# Editing an antibody against a polymerase nucleotidyl transferase domain

The target is a polymerase nucleotidyl transferase domain-containing protein from the Terrabacteria group.

Target sequence: MIEEIRRFMRRVGVVHAIFFGSRQRGDNRPHSDLNLVLLDERFAGQKLGRLLPELQEAWKIDLHLELLPSSPEEFEEMQEWNTLAREAAESGLHIDIQEDTNEECDR

Starting antibody Fv, numbered sequentially along each chain: VH: QVQLVQSGAEVKKPGSSVKVSCKASGGSSSNYDFSWVRQAPGQGLEWMGGISLKDGKANYAQKFQGRVTITADESTSTAYMELSSLRSEDTAVYYCARNPVNSFYPTLAYWGRGTLVTVSS VL: DIQMTQSPSTLSASVGDRVTITCRASEGIQDGLAWYQQKPGKAPKLLIYKADELVSGVPSRFSGSRSGTEFTLTISSLQPDDFATYYCQQGYSLPSTFGGGTKVEIK

Folding the sequences together gives this model.
Amino acid sequence: MIEEIRRFMRRVGVVHAIFFGSRQRGDNRPHSDLNLVLLDERFAGQKLGRLLPELQEAWKIDLHLELLPSSPEEFEEMQEWNTLAREAAESGLHIDIQEDTNEECDR
Amino acid sequence: QVQLVQSGAEVKKPGSSVKVSCKASGGSSSNYDFSWVRQAPGQGLEWMGGISLKDGKANYAQKFQGRVTITADESTSTAYMELSSLRSEDTAVYYCARNPVNSFYPTLAYWGRGTLVTVSS
Amino acid sequence: DIQMTQSPSTLSASVGDRVTITCRASEGIQDGLAWYQQKPGKAPKLLIYKADELVSGVPSRFSGSRSGTEFTLTISSLQPDDFATYYCQQGYSLPSTFGGGTKVEIK
């Protein structure tokens, strides 16, 4: 599952994600949602609303993705009132990829 | 399946406080938050605040900050909303509602029947 | 606070009519919009969440859609049970806010 998440992150160009919830813990039902936060400054503000369908389209696995694309600052603000965002921040597995960790990267 | 049983109607004087209770039948679950929404006669819906059962954190609409206190007692499966310094414009039906904590966009899936609070001088 | 501008405030329609109700958010709210139905003397009932997800047991004549910050509730063929007041609600940003409501009345 983490490899599939890393492939997704590469497809959408995001280097920091948080994977959390029952599927991350391993106590999930077979068809439970996959919960994922994508952290990138590009997601700040109203730009996020125009990107969300494209991000979902890049998810190629037959599982429902509960996705939050967010800037780091907006994610911290959401934690003040959103229970799921607090769970992600407090208990989530941080997944980081480096641009130089790709199989081949000239850039 | 989930039923929310609210305390009965109340008549209050200006300047006093009211505390409305909301009991979740079949016990409470940390998979749901409580929210409080009010509706003045003939008016729309107004979100007041909520509380997470997972960590006990409450949040409030700025309009009510300083006048509203939302608490929960997990042992009795009951949430409370207390509104102080009552005015006549606080006359409304006060609803409790619950949202599942499985979404970044919480929505109010279950509602109590409402508690009429009348503030008259 | 995010303002939810709901229109029209009142709508007269006949059984069988296609009914469209609109909410516009003052800022981006992603898919964080819900639609509720309320009948006199009753609590609101959730119809649609995440902009276009129909709650189990709600008739399929109800549908939701999104275009940017504009959200639409459609009733494809109005039935006698559908005469009620409808509210949208954003759940993306604190505080959560409702639209002003649309009363659907018999013509």

Every structure and binding outcome here is computed rather than measured.

## 1. Heavy-chain P106M

What happens when heavy-chain P106M puts a flexible methionine in CDR-H3?

Result: Predicted affinity rises, and this candidate becomes the running best. Like proline, Met106 lies against target Trp81, and its longer side chain may fit the ring better. Elsewhere, heavy-chain Phe104 reaches target Met78 and light-chain Tyr92 hydrogen-bonds to target Glu74, while several contacts with target Thr83 disappear.

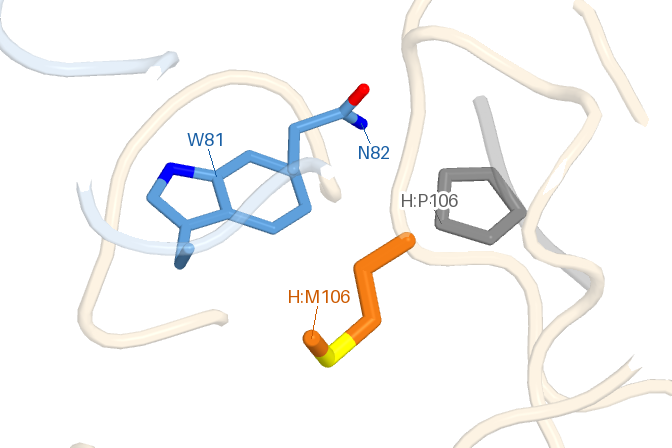
Heavy-chain P106M beside target Trp81 and Asn82, with the old side chain gray, the new one orange and target residues blue. Here and below, any dashes link polar atoms that lie close in one sampled model; the description keeps to bonds found in a majority of the models.

## 2. Heavy-chain N102T

Does heavy-chain N102T, a branched polar replacement in CDR-H3, matter?

Result: Predicted affinity holds about level, so the running best stays. Asparagine only grazes target Leu84, and threonine grazes Leu84 and Glu66. Neither appears to contribute much directly.

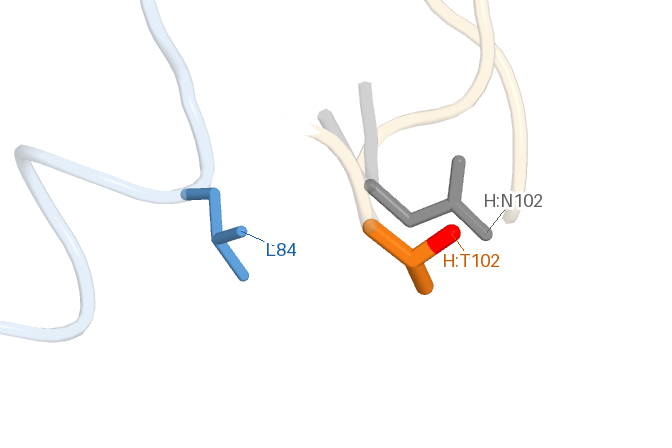
Heavy-chain N102T near target Leu84.

## 3. Heavy-chain Y105Q

What follows when heavy-chain Y105Q trades a CDR-H3 ring for an amide?

Result: The candidate scores alongside the running best and is not kept. Tyrosine brushes target Leu68, Trp81 and Asn82, and glutamine is similarly peripheral, so there seems to be little direct contact to lose.

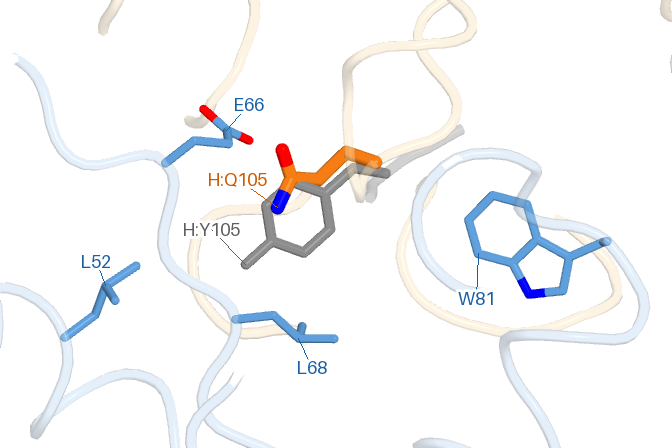
Heavy-chain Y105Q with target Leu52, Glu66, Leu68 and Trp81.

## 4. Heavy-chain V101P

How does CDR-H3 respond to the backbone constraint of heavy-chain V101P?

Result: The edit is predicted to impair binding and is dropped. Valine rests against target Thr83, whereas proline makes no lasting contact. The salt bridge from heavy-chain Lys57 to target Glu80 also goes, suggesting that the effect spreads beyond the loop.

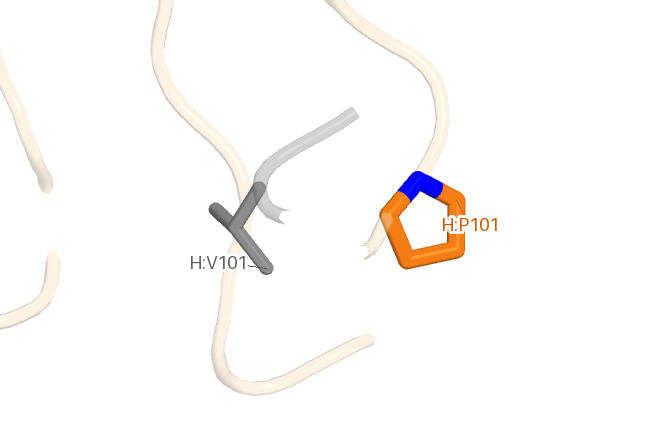
Heavy-chain V101P, with the old binder laid onto the new pose and no target residue close enough to draw.

## 5. Heavy-chain S103G

What does removing a CDR-H3 side chain through heavy-chain S103G do?

Result: Predicted affinity falls, and serine stays. Both residues hydrogen-bond to target Asn82 through their backbone, so the contacts do not explain the loss. Glycine's extra freedom may make the bound loop shape costlier to hold.

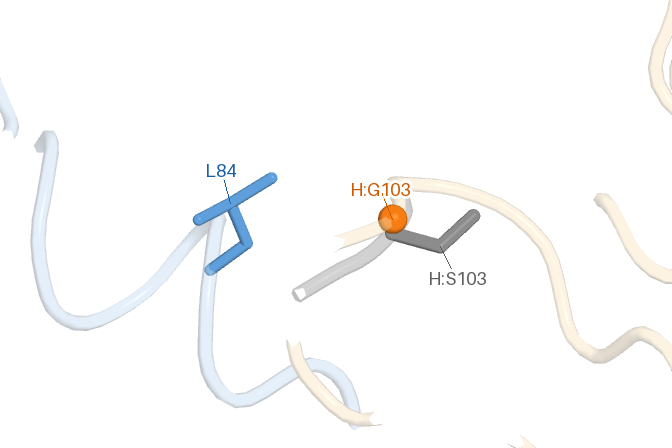
Heavy-chain S103G near target Leu84.

## 6. Light-chain L94P

How does light-chain L94P, placing proline in CDR-L3, compare?

Result: It scores below the running best and is set aside. Proline keeps leucine's contact with target Trp81 and adds one with Glu77. The contacts offer no clear cause, though proline may constrain the loop unfavorably.

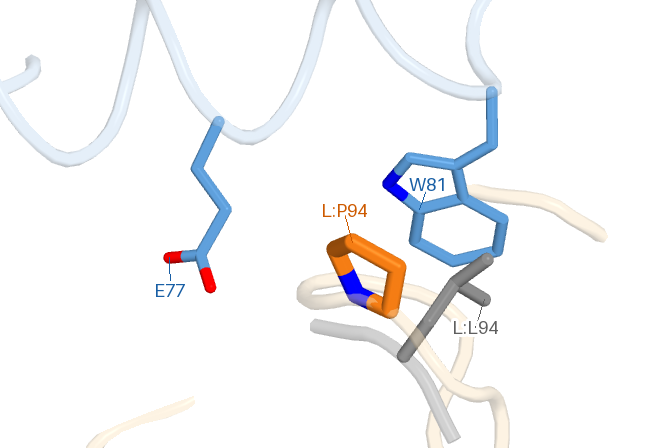
Light-chain L94P with target Glu77 and Trp81.

## 7. Heavy-chain M106I, light-chain Q30R and Y92R

What comes of combining heavy-chain M106I with light-chain Q30R in CDR-L1 and Y92R in CDR-L3?

Result: Together they are predicted to diminish binding, and none is kept. Ile106 still meets target Trp81, and both arginines form salt bridges with target Glu74. However, tyrosine's packing against target Glu74 and Met78 is gone. No single edit can be blamed, but added salt bridges evidently do not guarantee a gain.

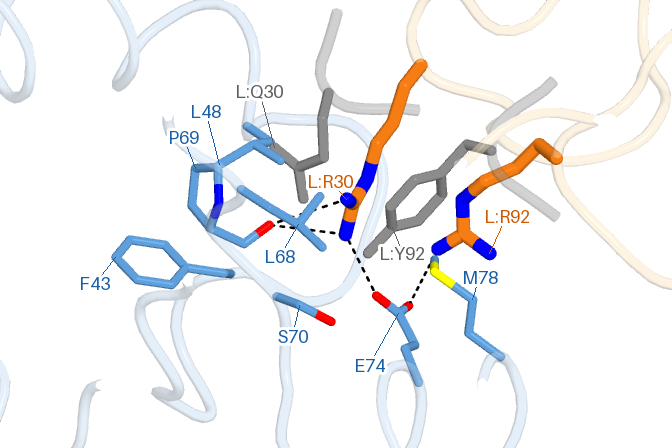
Light-chain Q30R and Y92R with target Phe43, Leu48, Pro69, Glu74 and Met78.

## 8. Light-chain Y92D

What if light-chain Y92D puts a short acid in place of that tyrosine?

Result: Predicted affinity is essentially unchanged, and the running best stands. Aspartate gives up the contacts with target Glu74 and Met78 and only skims Trp81. A regained hydrogen bond from heavy-chain Asp33 to target Thr83 might compensate, although it also returns in candidates that score lower.

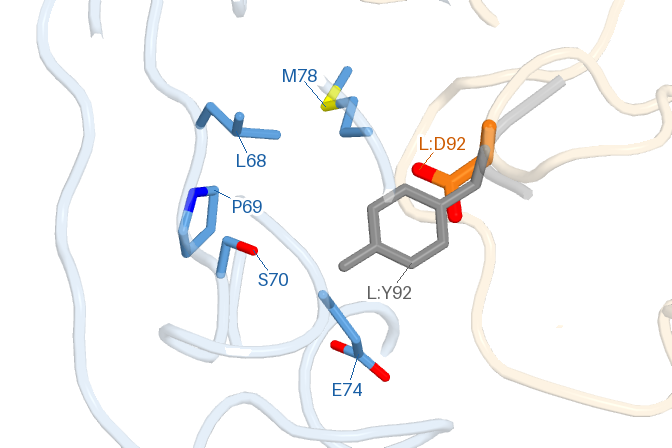
Light-chain Y92D with target Ser70, Glu74 and Met78.

## 9. Heavy-chain D55Q, N102S and F104V

How do heavy-chain D55Q in CDR-H2 and N102S and F104V in CDR-H3 fare together?

Result: Predicted affinity falls sharply, and all are discarded. The complex cannot be placed reliably, so the new contacts are unknown. In the running best, Asp55 pairs with target Arg86, Asn102 is marginal, and Phe104 nestles among target Phe20, Val37, Leu68, Met78, Leu84 and Ala85. Shrinking that ring is a plausible cause, but it is not separated from the other edits.

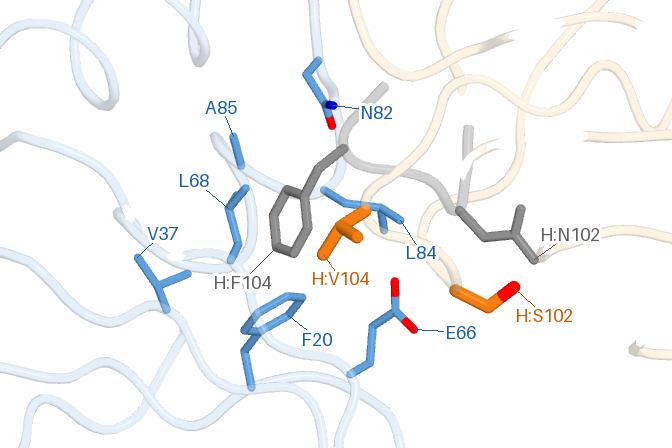
Heavy-chain F104V and N102S with target Phe20, Val37, Leu68, Leu84 and Ala85.

## 10. Light-chain S93K

What does a positive charge in CDR-L3, from light-chain S93K, do?

Result: The edit is predicted to boost binding and joins P106M in the running best. Serine has no persistent target contact, while lysine lies along target Glu74 and forms a salt bridge with it. The benefit probably comes from reaching this acid from a previously unused position.

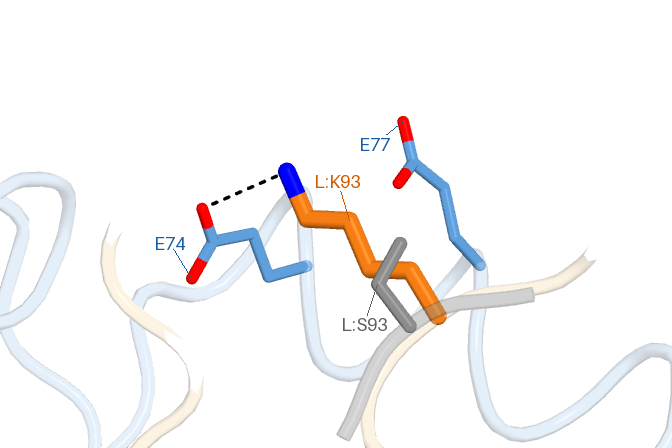
Light-chain S93K with target Glu74 and Glu77.

## 11. Heavy-chain K57R, light-chain Q30W and L94K

What is the joint effect of heavy-chain K57R in CDR-H2 and light-chain Q30W and L94K?

Result: The candidate scores about level with the running best, which is retained. Trp30 extends glutamine's packing on target Leu48 and Pro69 to Phe43, Gln46, Gly49 and Leu52. Lys94 pairs with target Glu80, but Arg57 loses that partner and sits by the like-charged target Arg86. Light-chain Tyr92 also loses its hydrogen bonds, so gains and losses may cancel.

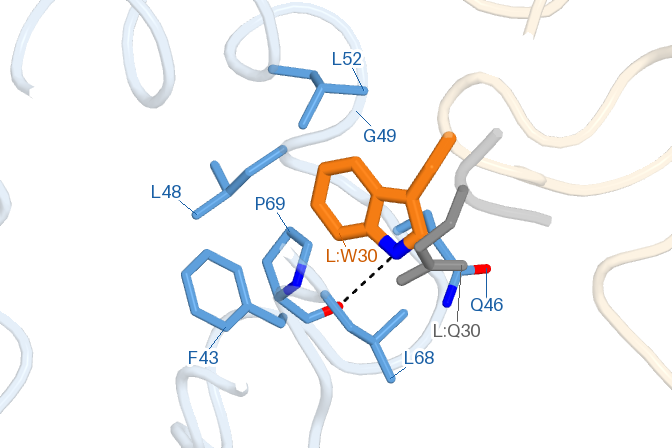
Light-chain Q30W with target Phe43, Gln46, Leu48, Gly49, Leu52 and Pro69.

## 12. Heavy-chain Y105L

How does an aliphatic side chain, introduced by heavy-chain Y105L, suit CDR-H3?

Result: Predicted affinity falls, so tyrosine remains. In the current running best it packs against target Leu68, while leucine only brushes Trp81 and Asn82. Heavy-chain Lys57 also loses its bonds to target Glu80. Since glutamine was tolerated earlier, the cause may be leucine's shape or lack of polarity rather than the missing ring.

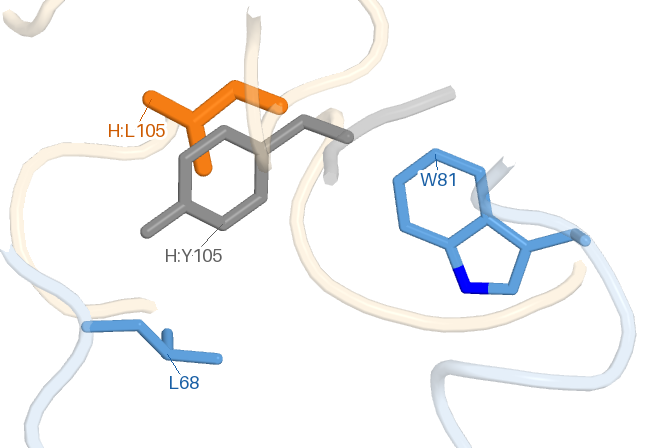
Heavy-chain Y105L with target Leu68 and Trp81.

## 13. Light-chain Y92S

What happens when light-chain Y92S keeps a hydroxyl but removes the ring?

Result: This is predicted to impair binding and is not adopted. Serine loses tyrosine's hydrogen bonds to target Ser70 and Glu74 and hardly reaches Met78. Heavy-chain Phe104 also slips off target Val37. Aspartate was tolerated here before S93K, so small size alone is an incomplete explanation.

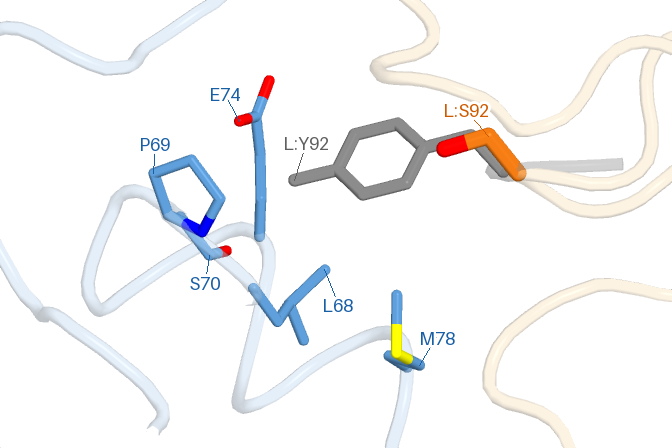
Light-chain Y92S with target Ser70, Glu74 and Met78.

## 14. Light-chain G28L

Does adding bulk to CDR-L1 with light-chain G28L change anything?

Result: Predicted affinity barely moves, and glycine stays. Leucine turns a glancing approach into packing against target Ala44, Gly45 and Gln46. Meanwhile, light-chain Gln30 leaves target Leu48 and light-chain Glu27 nears the like-charged target Glu74, possibly offsetting the added contact.

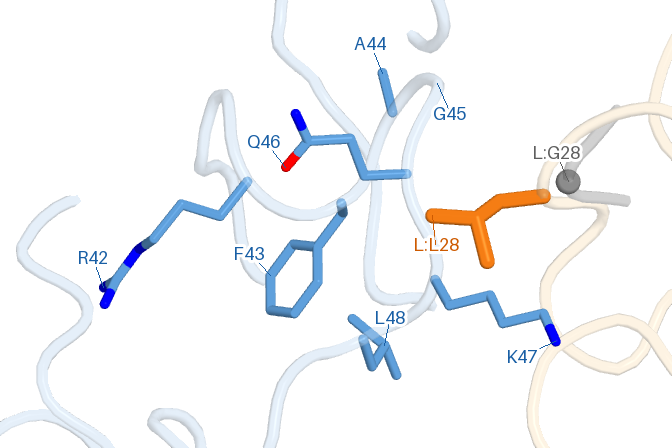
Light-chain G28L with target Ala44, Gly45, Gln46 and Leu48.

## 15. Heavy-chain K57R, light-chain Q30W and Y92L

How do heavy-chain K57R and light-chain Q30W fare alongside light-chain Y92L?

Result: The candidate scores above the running best and replaces it. Trp30 covers target Phe43, Gln46, Leu48, Gly49 and Pro69. Arg57 keeps the salt bridge to target Glu80, though it lies near Arg86, and Leu92 exchanges tyrosine's contacts for packing on target Gln46. Candidate 11 shares K57R and Q30W, so the difference between the two points to having leucine at light-chain 92, at 94, or both.

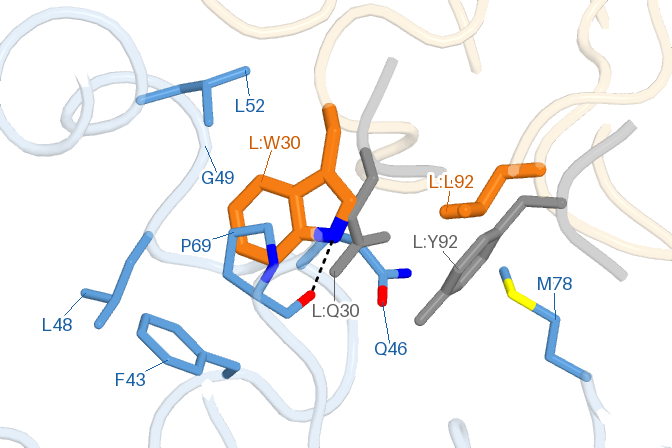
Light-chain Q30W and Y92L with target Phe43, Gln46, Leu48, Pro69 and Met78.

## 16. Heavy-chain S103P

What does stiffening CDR-H3 with heavy-chain S103P do?

Result: The candidate scores far below the running best and is dropped, with no dependable bound structure. Serine's backbone hydrogen-bonds to target Asn82, and proline both lacks an amide hydrogen and restricts backbone angles. Taken with the glycine outcome, this suggests that the loop needs a particular geometry beside heavy-chain Phe104.

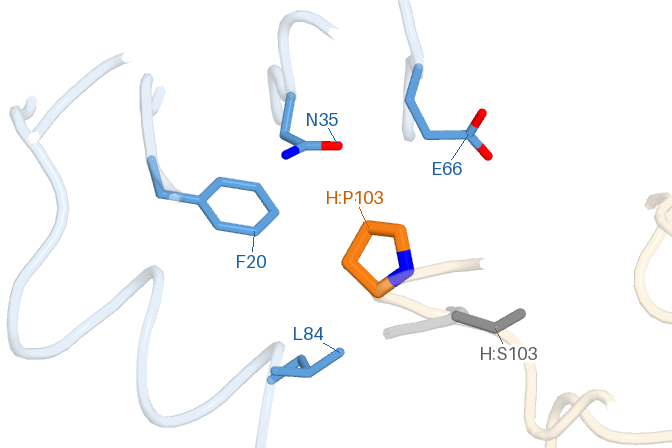
Heavy-chain S103P with target Phe20, Asn35, Glu66 and Leu84.

## 17. Light-chain W30E

What follows when light-chain W30E swaps the CDR-L1 ring for an acid?

Result: The edit is predicted to diminish binding greatly, so tryptophan stays. Glutamate retains only the contact with target Leu48, losing the wider packing and the hydrogen bond to the Pro69 backbone. A carboxylate probably suits this largely nonpolar patch poorly, and it cannot donate that bond as tryptophan or glutamine can.

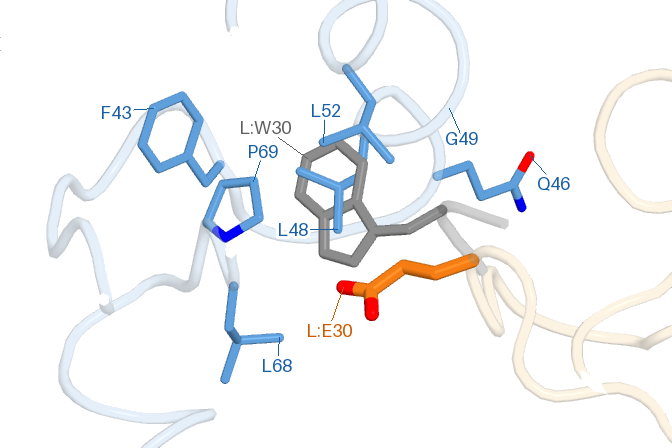
Light-chain W30E with target Phe43, Gln46, Leu48, Gly49 and Pro69.

## What this target wants from a binder

Candidate 15 is the overall best, carrying heavy-chain K57R and P106M and light-chain Q30W, Y92L and S93K. It scores far above the starting design, with a confidently predicted interface.

Final sequence: VH: QVQLVQSGAEVKKPGSSVKVSCKASGGSSSNYDFSWVRQAPGQGLEWMGGISLKDGRANYAQKFQGRVTITADESTSTAYMELSSLRSEDTAVYYCARNPVNSFYMTLAYWGRGTLVTVSS VL: DIQMTQSPSTLSASVGDRVTITCRASEGIWDGLAWYQQKPGKAPKLLIYKADELVSGVPSRFSGSRSGTEFTLTISSLQPDDFATYYCQQGLKLPSTFGGGTKVEIK

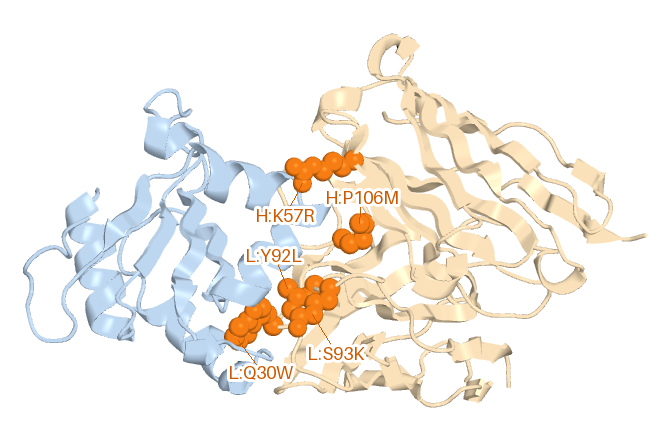
The final complex, with the target pale blue, the binder pale orange and side chains that differ from the start as orange spheres.

The predictions favor large nonpolar side chains at two sites. Heavy-chain Phe104 occupies the patch around target Phe20, Val37, Leu68 and Leu84, though it is never edited alone. Light-chain Trp30 covers target Phe43, Leu48 and Pro69 and donates a backbone-directed hydrogen bond. Around target Trp81, the favored partners are heavy-chain Met106 and light-chain Leu94, while heavy-chain Val101 rests on target Thr83.

The predictions also favor well-placed complementary charges, most clearly light-chain Lys93 against target Glu74. The final model additionally pairs light-chain Lys50 with target Glu66, heavy-chain Arg57 with target Glu80, and heavy-chain Asp55 with target Arg86. Serine is preferred at heavy-chain 103, where the backbone meets target Asn82.

They disfavor proline at heavy-chain 101 or 103 and light-chain 94, glycine at heavy-chain 103, leucine at heavy-chain 105, serine at light-chain 92, and glutamate at light-chain 30. Extra contacts alone do not reliably raise predicted affinity, so each edit needs weighing against what it disturbs elsewhere.